Client: The target is 3-hydroxyacyl-[acyl-carrier-protein] dehydratase FabZ, from Pseudomonadota.

Target sequence: MNRLTLPIAANHPTGAGHFPGNPIIPGALLLAEVLARIGQAERLQLVPGRIKAAKFLHPVRPGDTVEIEYERSPQGAIEFQCAVAGTRVLTGGIVAGR

Starting minibinder: MRYRAEYYFAMDDDDQEIRTVEFEVIEQGEDPPVNRVRIEIEGKELTVDAVKVADDYWNIDAADDVDGGLLPPPGSDDDGHYLVVLENVERID

In silico complex, binder last:
Amino acid sequence: MNRLTLPIAANHPTGAGHFPGNPIIPGALLLAEVLARIGQAERLQLVPGRIKAAKFLHPVRPGDTVEIEYERSPQGAIEFQCAVAGTRVLTGGIVAGR
Amino acid sequence: MRYRAEYYFAMDDDDQEIRTVEFEVIEQGEDPPVNRVRIEIEGKELTVDAVKVADDYWNIDAADDVDGGLLPPPGSDDDGHYLVVLENVERID
């Protein structure tokens, strides 16, 4: 199991406008940042690719640190799970654009 | 600005029917590349943020409907909801 961290900036530009008084990171942007972090670690460009699954479980906010666990499946996909302070926030899998 | 795309729910279901949609970009973003869009998904008109990953490949978390509050997103279940992937995105106006 490979493990990475992804700190979310406390002044993240999408948090204040989305939503005032309740800033959250758009789920699709969170996914893009998670996949970029995994791609850096694996030296792969994962997007555009086939997103097999991406399920959002809990909001992520500016200032959170996302803990990423991932591994390559037997089929060659990257399977990943993300948590903030022990709470699952995102799970999924992607096949790199091959 | 108006676009057309094919979309699917990222729920590990290779047998999904091809779905097409036309949608409107209400507000563009560039850094990060997040566009506010008005789009109908599975019969629900949503105003949500769409992340432009590439010119022809965008992603949406439908639970982010800022105009209608927190609506149940398409493809959700009791413990979460699934990303909507837009492919073959092209401008049509």

Consultant: Every structure and change in binding described here is predicted, not measured.

Client: What's the binding outcome of the binder edits Y8D and N59W?

Consultant: No meaningful shift is predicted, so the starting design remains our best so far, the incumbent. On strand 5, N59 only grazes the target, whereas tryptophan lies against its hydrophobic L31, A32, L35, V47 and I51. On strand 1, D8 loses tyrosine's contact with target R50 and its hydrogen bond to the I51 backbone. Gain and loss may cancel.

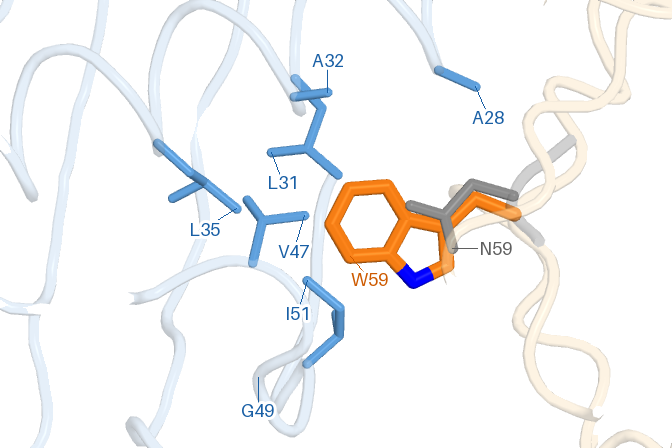
N59W near target L31, A32, L35, V47 and I51, with the old side chain gray, the new one orange and target residues blue. Throughout, dashed lines are the polar contacts of just the one model drawn; the text follows the consensus of the predictions, so the two can differ.

Client: Is the effect of D79L with G80K enhancing, neutral or detrimental?

Consultant: Detrimental to predicted affinity. In this binder loop, K80 gains contact with target L57, but L79 cannot keep aspartate's salt bridge to target K55, and binder D77 loses its own. That lysine probably prefers acidic neighbors.

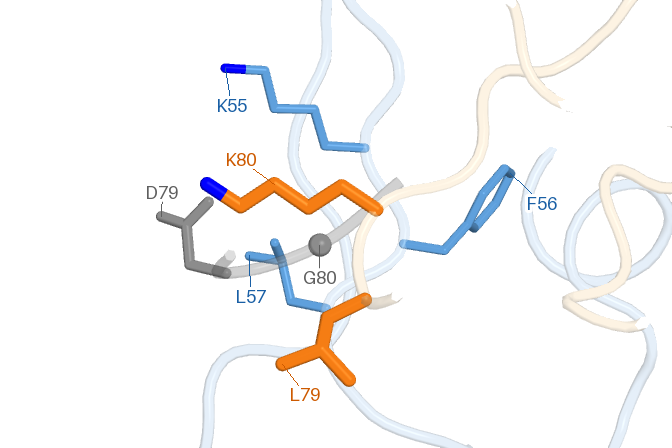
D79L and G80K beside target K55, F56 and L57.

Client: Does D61N compromise binding relative to the incumbent?

Consultant: Yes, it is predicted to. This strand 5 residue still touches target G27 and F56, but the binder's D77 bridge to K55 and H81 packing against F56 disappear. Asparagine is nearly aspartate's size, so the missing charge may matter.

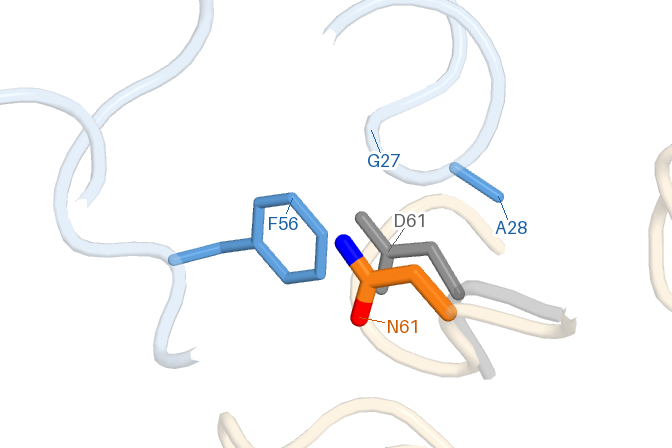
D61N beside target G27, A28 and F56.

Client: Will the target be bound less tightly after F9Y and L83V?

Consultant: Yes, less tightly in the prediction. Binder position 9, on strand 1, makes no lasting contact either way. Loop residue L83 nestles among target A28, L31, I51, A54 and F56, with a backbone hydrogen bond to A54. The shorter valine retains only L31 and F56, making it the likelier cause, though it isn't tested alone.

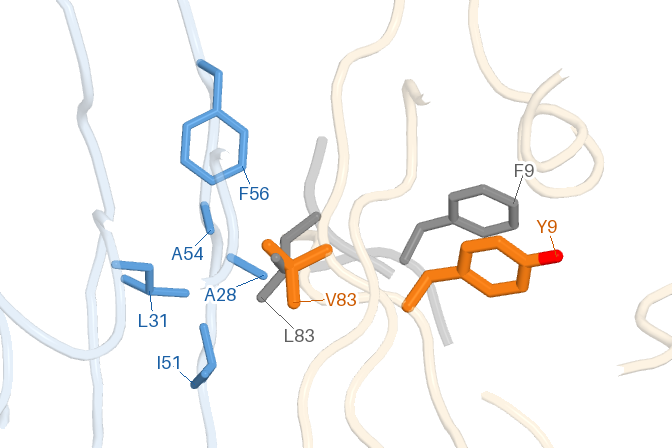
L83V and F9Y, with target A28, L31, I51, A54 and F56.

Client: Is it true that V53Y would leave binding unaffected?

Consultant: No, predicted binding rises greatly, and this mutant becomes the incumbent. On strand 4, valine contacts only target V47. Tyrosine reaches A32, L35, V47 and I51 and hydrogen-bonds to the A32 backbone. Its ring plausibly covers this hydrophobic patch while its hydroxyl finds a polar partner.

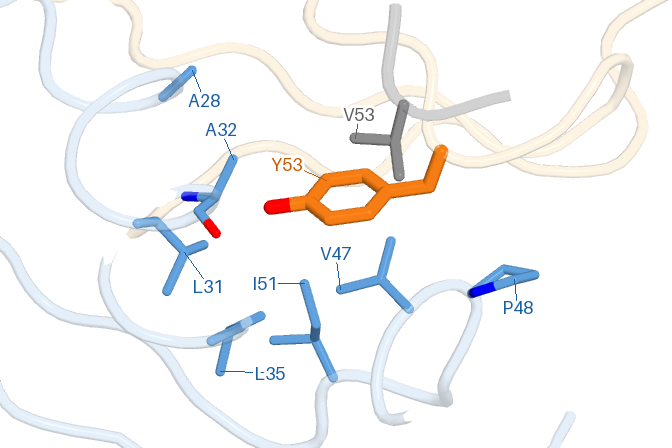
V53Y among target A32, L35, V47 and I51.

Client: What's the outcome of adding D49P and D61N?

Consultant: No meaningful shift in predicted binding, so neither is kept. On strand 4, D49 only skims target H18, while proline rests against P26. Binder N61 keeps target F56 but loses aspartate's contacts with G27 and A28, including a hydrogen bond. The new nonpolar contact may offset that loss.

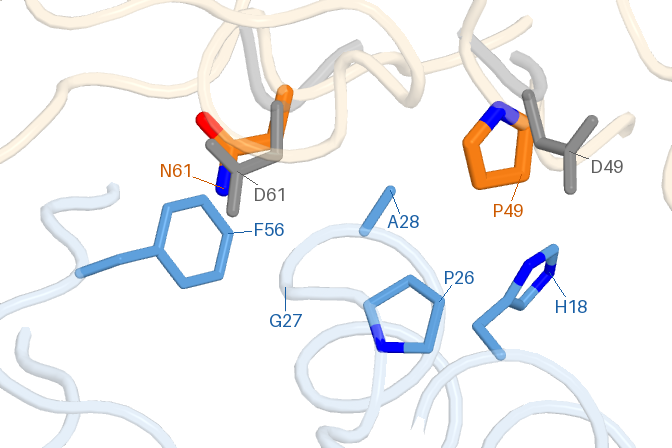
D49P and D61N near target H18, P26, G27 and F56.

Client: How would you classify M11Y with Y57E?

Consultant: Strongly detrimental, by prediction. Binder loop position 11 just brushes target K52 and A53 before and after. On strand 5, Y57 hydrogen-bonds to the backbone of target I51, whereas glutamate hardly reaches it. Losing that bond may contribute, but the two edits aren't separated.

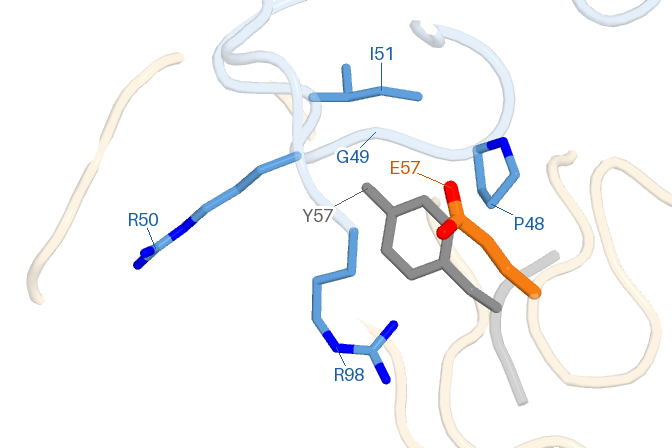
Y57E near target P48, G49, R50 and I51.

Client: Does V66I compromise binding?

Consultant: No, it roughly matches the incumbent in predicted binding, and V66 stays. This loop valine grazes target G17; isoleucine extends toward A16, H18 and F19 too, apparently too lightly to matter.

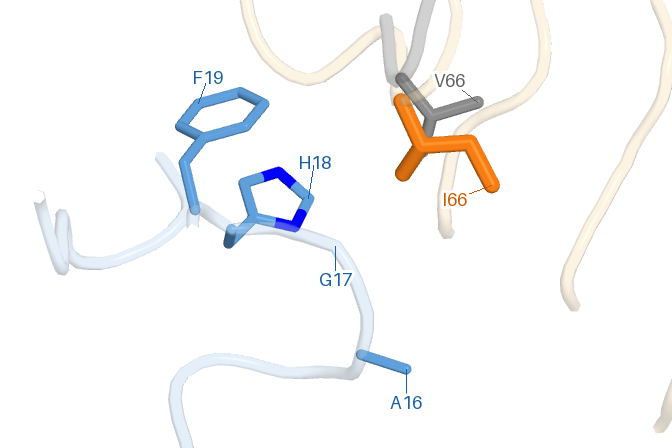
V66I beside target A16, G17, H18 and F19.

Client: Will the target be held less tightly after D61N alone, now that the binder has Y53?

Consultant: Yes, a looser hold is predicted. Asparagine preserves the packing against target G27, A28 and F56 but loses the hydrogen bond to the G27 backbone. G27 begins a helix, where exposed backbone NH groups often favor a negative side chain.

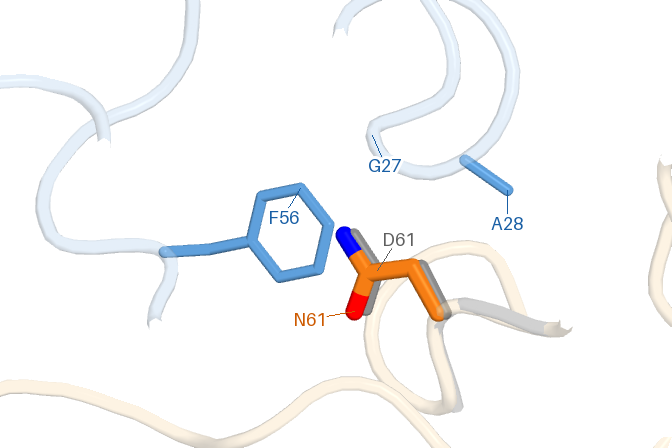
D61N with target G27, A28 and F56.

Client: Would Q28E with Y57E leave binding unaffected?

Consultant: No, predicted binding drops sharply. Binder position 28, on strand 2, has no stable contact either way, and E57 again lacks tyrosine's bond to target I51. Suspicion falls on the recurring Y57E, though the combined negative charge could also matter.

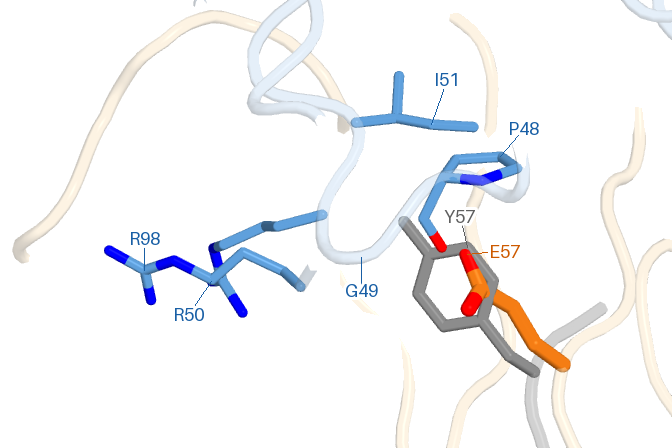
Y57E with target P48, G49, R50 and I51.

Client: What's the binding outcome of H81S?

Consultant: A large predicted reduction. This loop position keeps its backbone hydrogen bond with target F56, but serine loses histidine's packing against that residue. The phenylalanine seems to need a sizable side chain beside it.

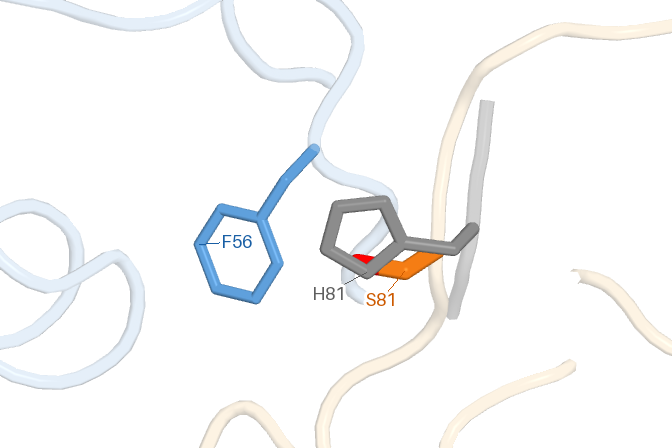
H81S beside target F56.

Client: Are D12N and D61N together enhancing, neutral or detrimental?

Consultant: Detrimental, as modelled. In its loop, binder N12 retains the backbone bond to target K52 but stops packing against it, perhaps for lack of charge attraction. Binder N61 loses the bond to target G27 and contact with A28. D61N is unfavorable alone, so D12N's share is unclear.

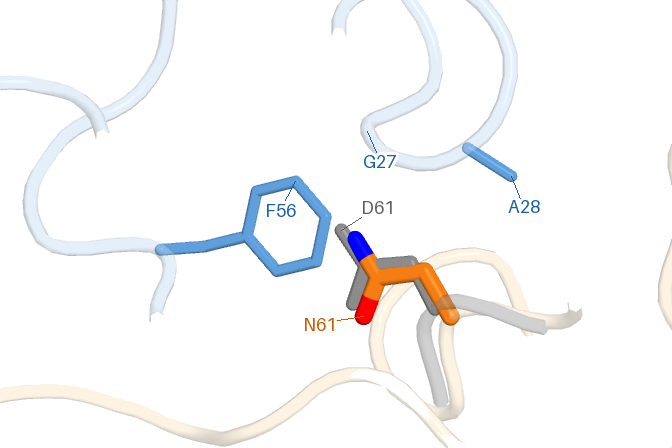
D61N near target G27, A28 and F56.

Client: Do A63V and V66I compromise binding?

Consultant: Yes, computed binding weakens. Loop residue V63 reaches target F19, which alanine doesn't, while I66 loses valine's faint touch on G17. Binder D64, between them, loses contact with target P26 and its bond to the G27 backbone. Since V66I alone is neutral, A63V may be disturbing this loop.

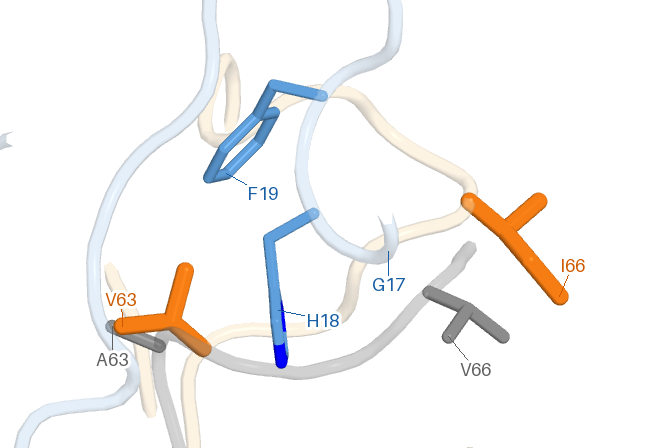
A63V and V66I near target G17, H18 and F19.

Client: Will the target be bound less tightly after A10I?

Consultant: Yes, far less tightly, the prediction says. Loop residue A10 sits against target A53 and shares a backbone hydrogen bond with target A54. Branched isoleucine may not fit, but this mutant cannot be placed reliably on the target, so that explanation is uncertain.

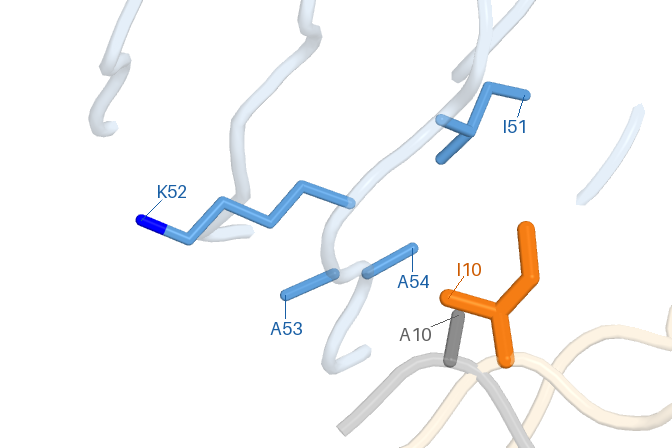
A10I near target I51, K52, A53 and A54.

Client: Is it true that H81Y would make no difference?

Consultant: No, binding is expected to drop. Tyrosine keeps both histidine's packing and its backbone bond with target F56, which may explain why it costs less than serine. Elsewhere contacts come and go, with binder Y57 and D64 losing hydrogen bonds, but no clear cause emerges.

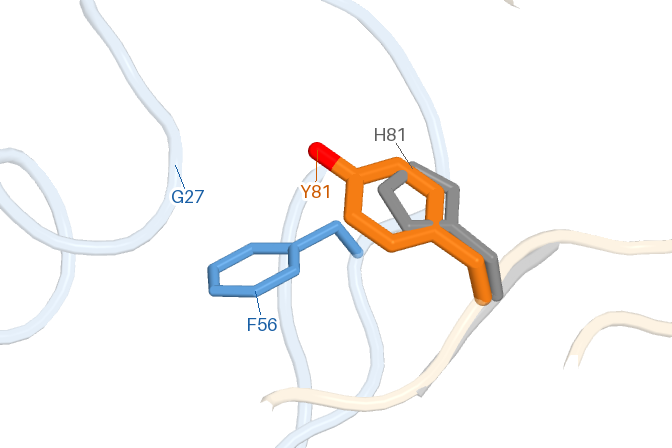
H81Y beside target G27 and F56.

Client: What's the outcome when A54S accompanies H81Y?

Consultant: A reduction in predicted binding. The binder's A54, on strand 4, leans on target P48, which the more polar serine scarcely meets. Y81 again holds target F56. H81Y is already unfavorable, and serine doesn't rescue it.

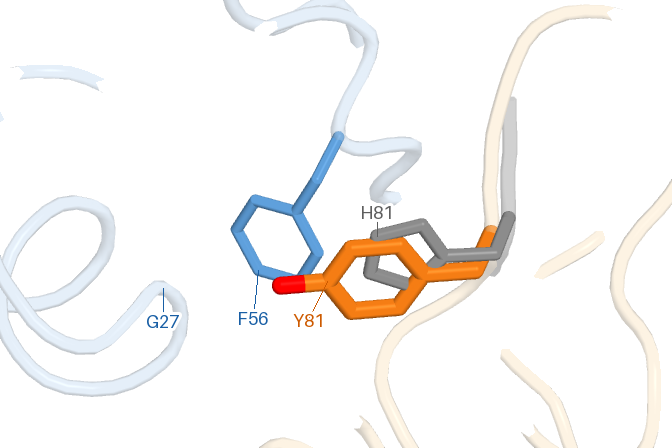
H81Y with target G27 and F56.

Client: How would you classify D61M with E87D?

Consultant: Strongly detrimental to modelled affinity. Methionine touches target G27 and F56 but loses A28 and aspartate's hydrogen bond to G27. On strand 6, the shorter acid at binder position 87 switches its salt bridge from target R50 to R98. This fits a preference for D61, though either edit could contribute.

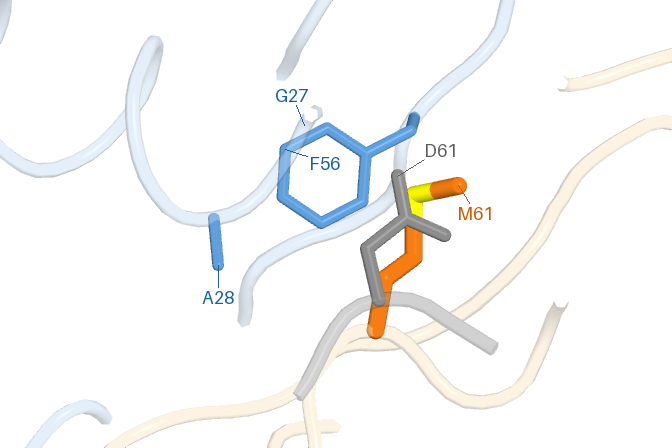
D61M beside target G27, A28 and F56.

Client: Does D49P with Y57E compromise binding relative to the incumbent?

Consultant: No, it's a predicted improvement, and this mutant becomes the incumbent. Proline trades a glancing contact with target H18 for packing against P26. E57 loses the bond to target I51 and has no stable partner, while binder Y53 now hydrogen-bonds to the backbones of target L46 and G49. Proline's earlier offsetting of D61N suggests it helps, but neither edit is tested alone, and the contacts don't fully explain why Y57E fares so differently here.

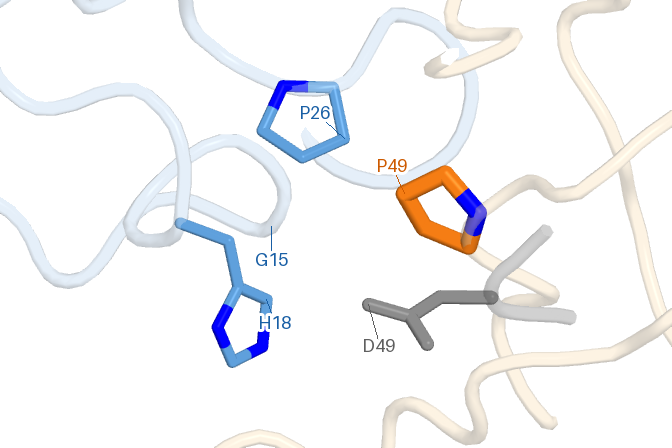
D49P near target G15, H18 and P26.

Client: Will the target be bound less tightly after P49Y and Y53L?

Consultant: Yes, weaker binding is predicted. Binder Y49 still meets target P26. L53, however, retains only target V47, giving up L35, P48, G49, I51 and the hydrogen bonds to the backbone. Leucine's shorter reach and missing hydroxyl are plausible causes, though P49Y may share the cost.

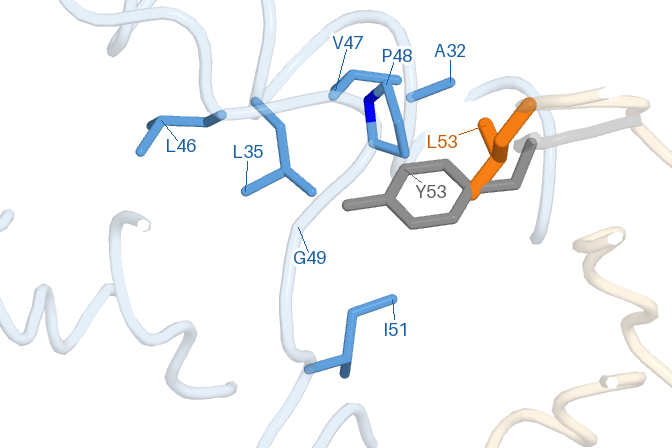
Y53L among target L35, L46, V47, P48, G49 and I51.

Client: Which design is best overall?

Consultant: The mutant carrying D49P, V53Y and Y57E, which is predicted to bind far better than the start.

Final sequence: MRYRAEYYFAMDDDDQEIRTVEFEVIEQGEDPPVNRVRIEIEGKELTVPAVKYADDEWNIDAADDVDGGLLPPPGSDDDGHYLVVLENVERID

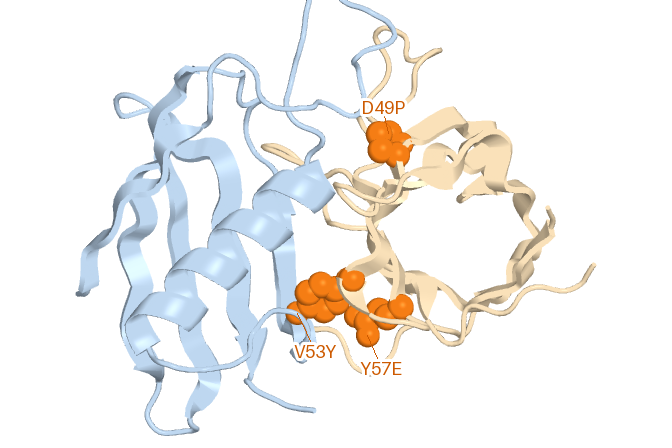
The final complex, with the target pale blue, the binder pale orange and side chains that differ from the start as orange spheres.

Client: What does this target want from a binder?

Consultant: Most clearly, the predictions favor tyrosine at binder position 53, covering target L35, V47 and I51 while bonding to nearby backbone. They also favor leucine at 83 among target A28, L31, I51 and F56, histidine at 81 against F56, and aspartate at 61 by the helix starting at G27. More tentatively, they favor a small residue at binder position 10, where the backbones pair, proline at 49 against target P26, and acids at 77 and 79 for target K55.

They argue against bulk at binder position 10, serine or tyrosine at 81, and uncharged replacements at 61. Paired edits also cast doubt on shortening 53 or 83 and enlarging 63. Glutamate at 57 calls for caution: it appears in a favored mutant only alongside P49, and its other pairings are predicted to bind far worse.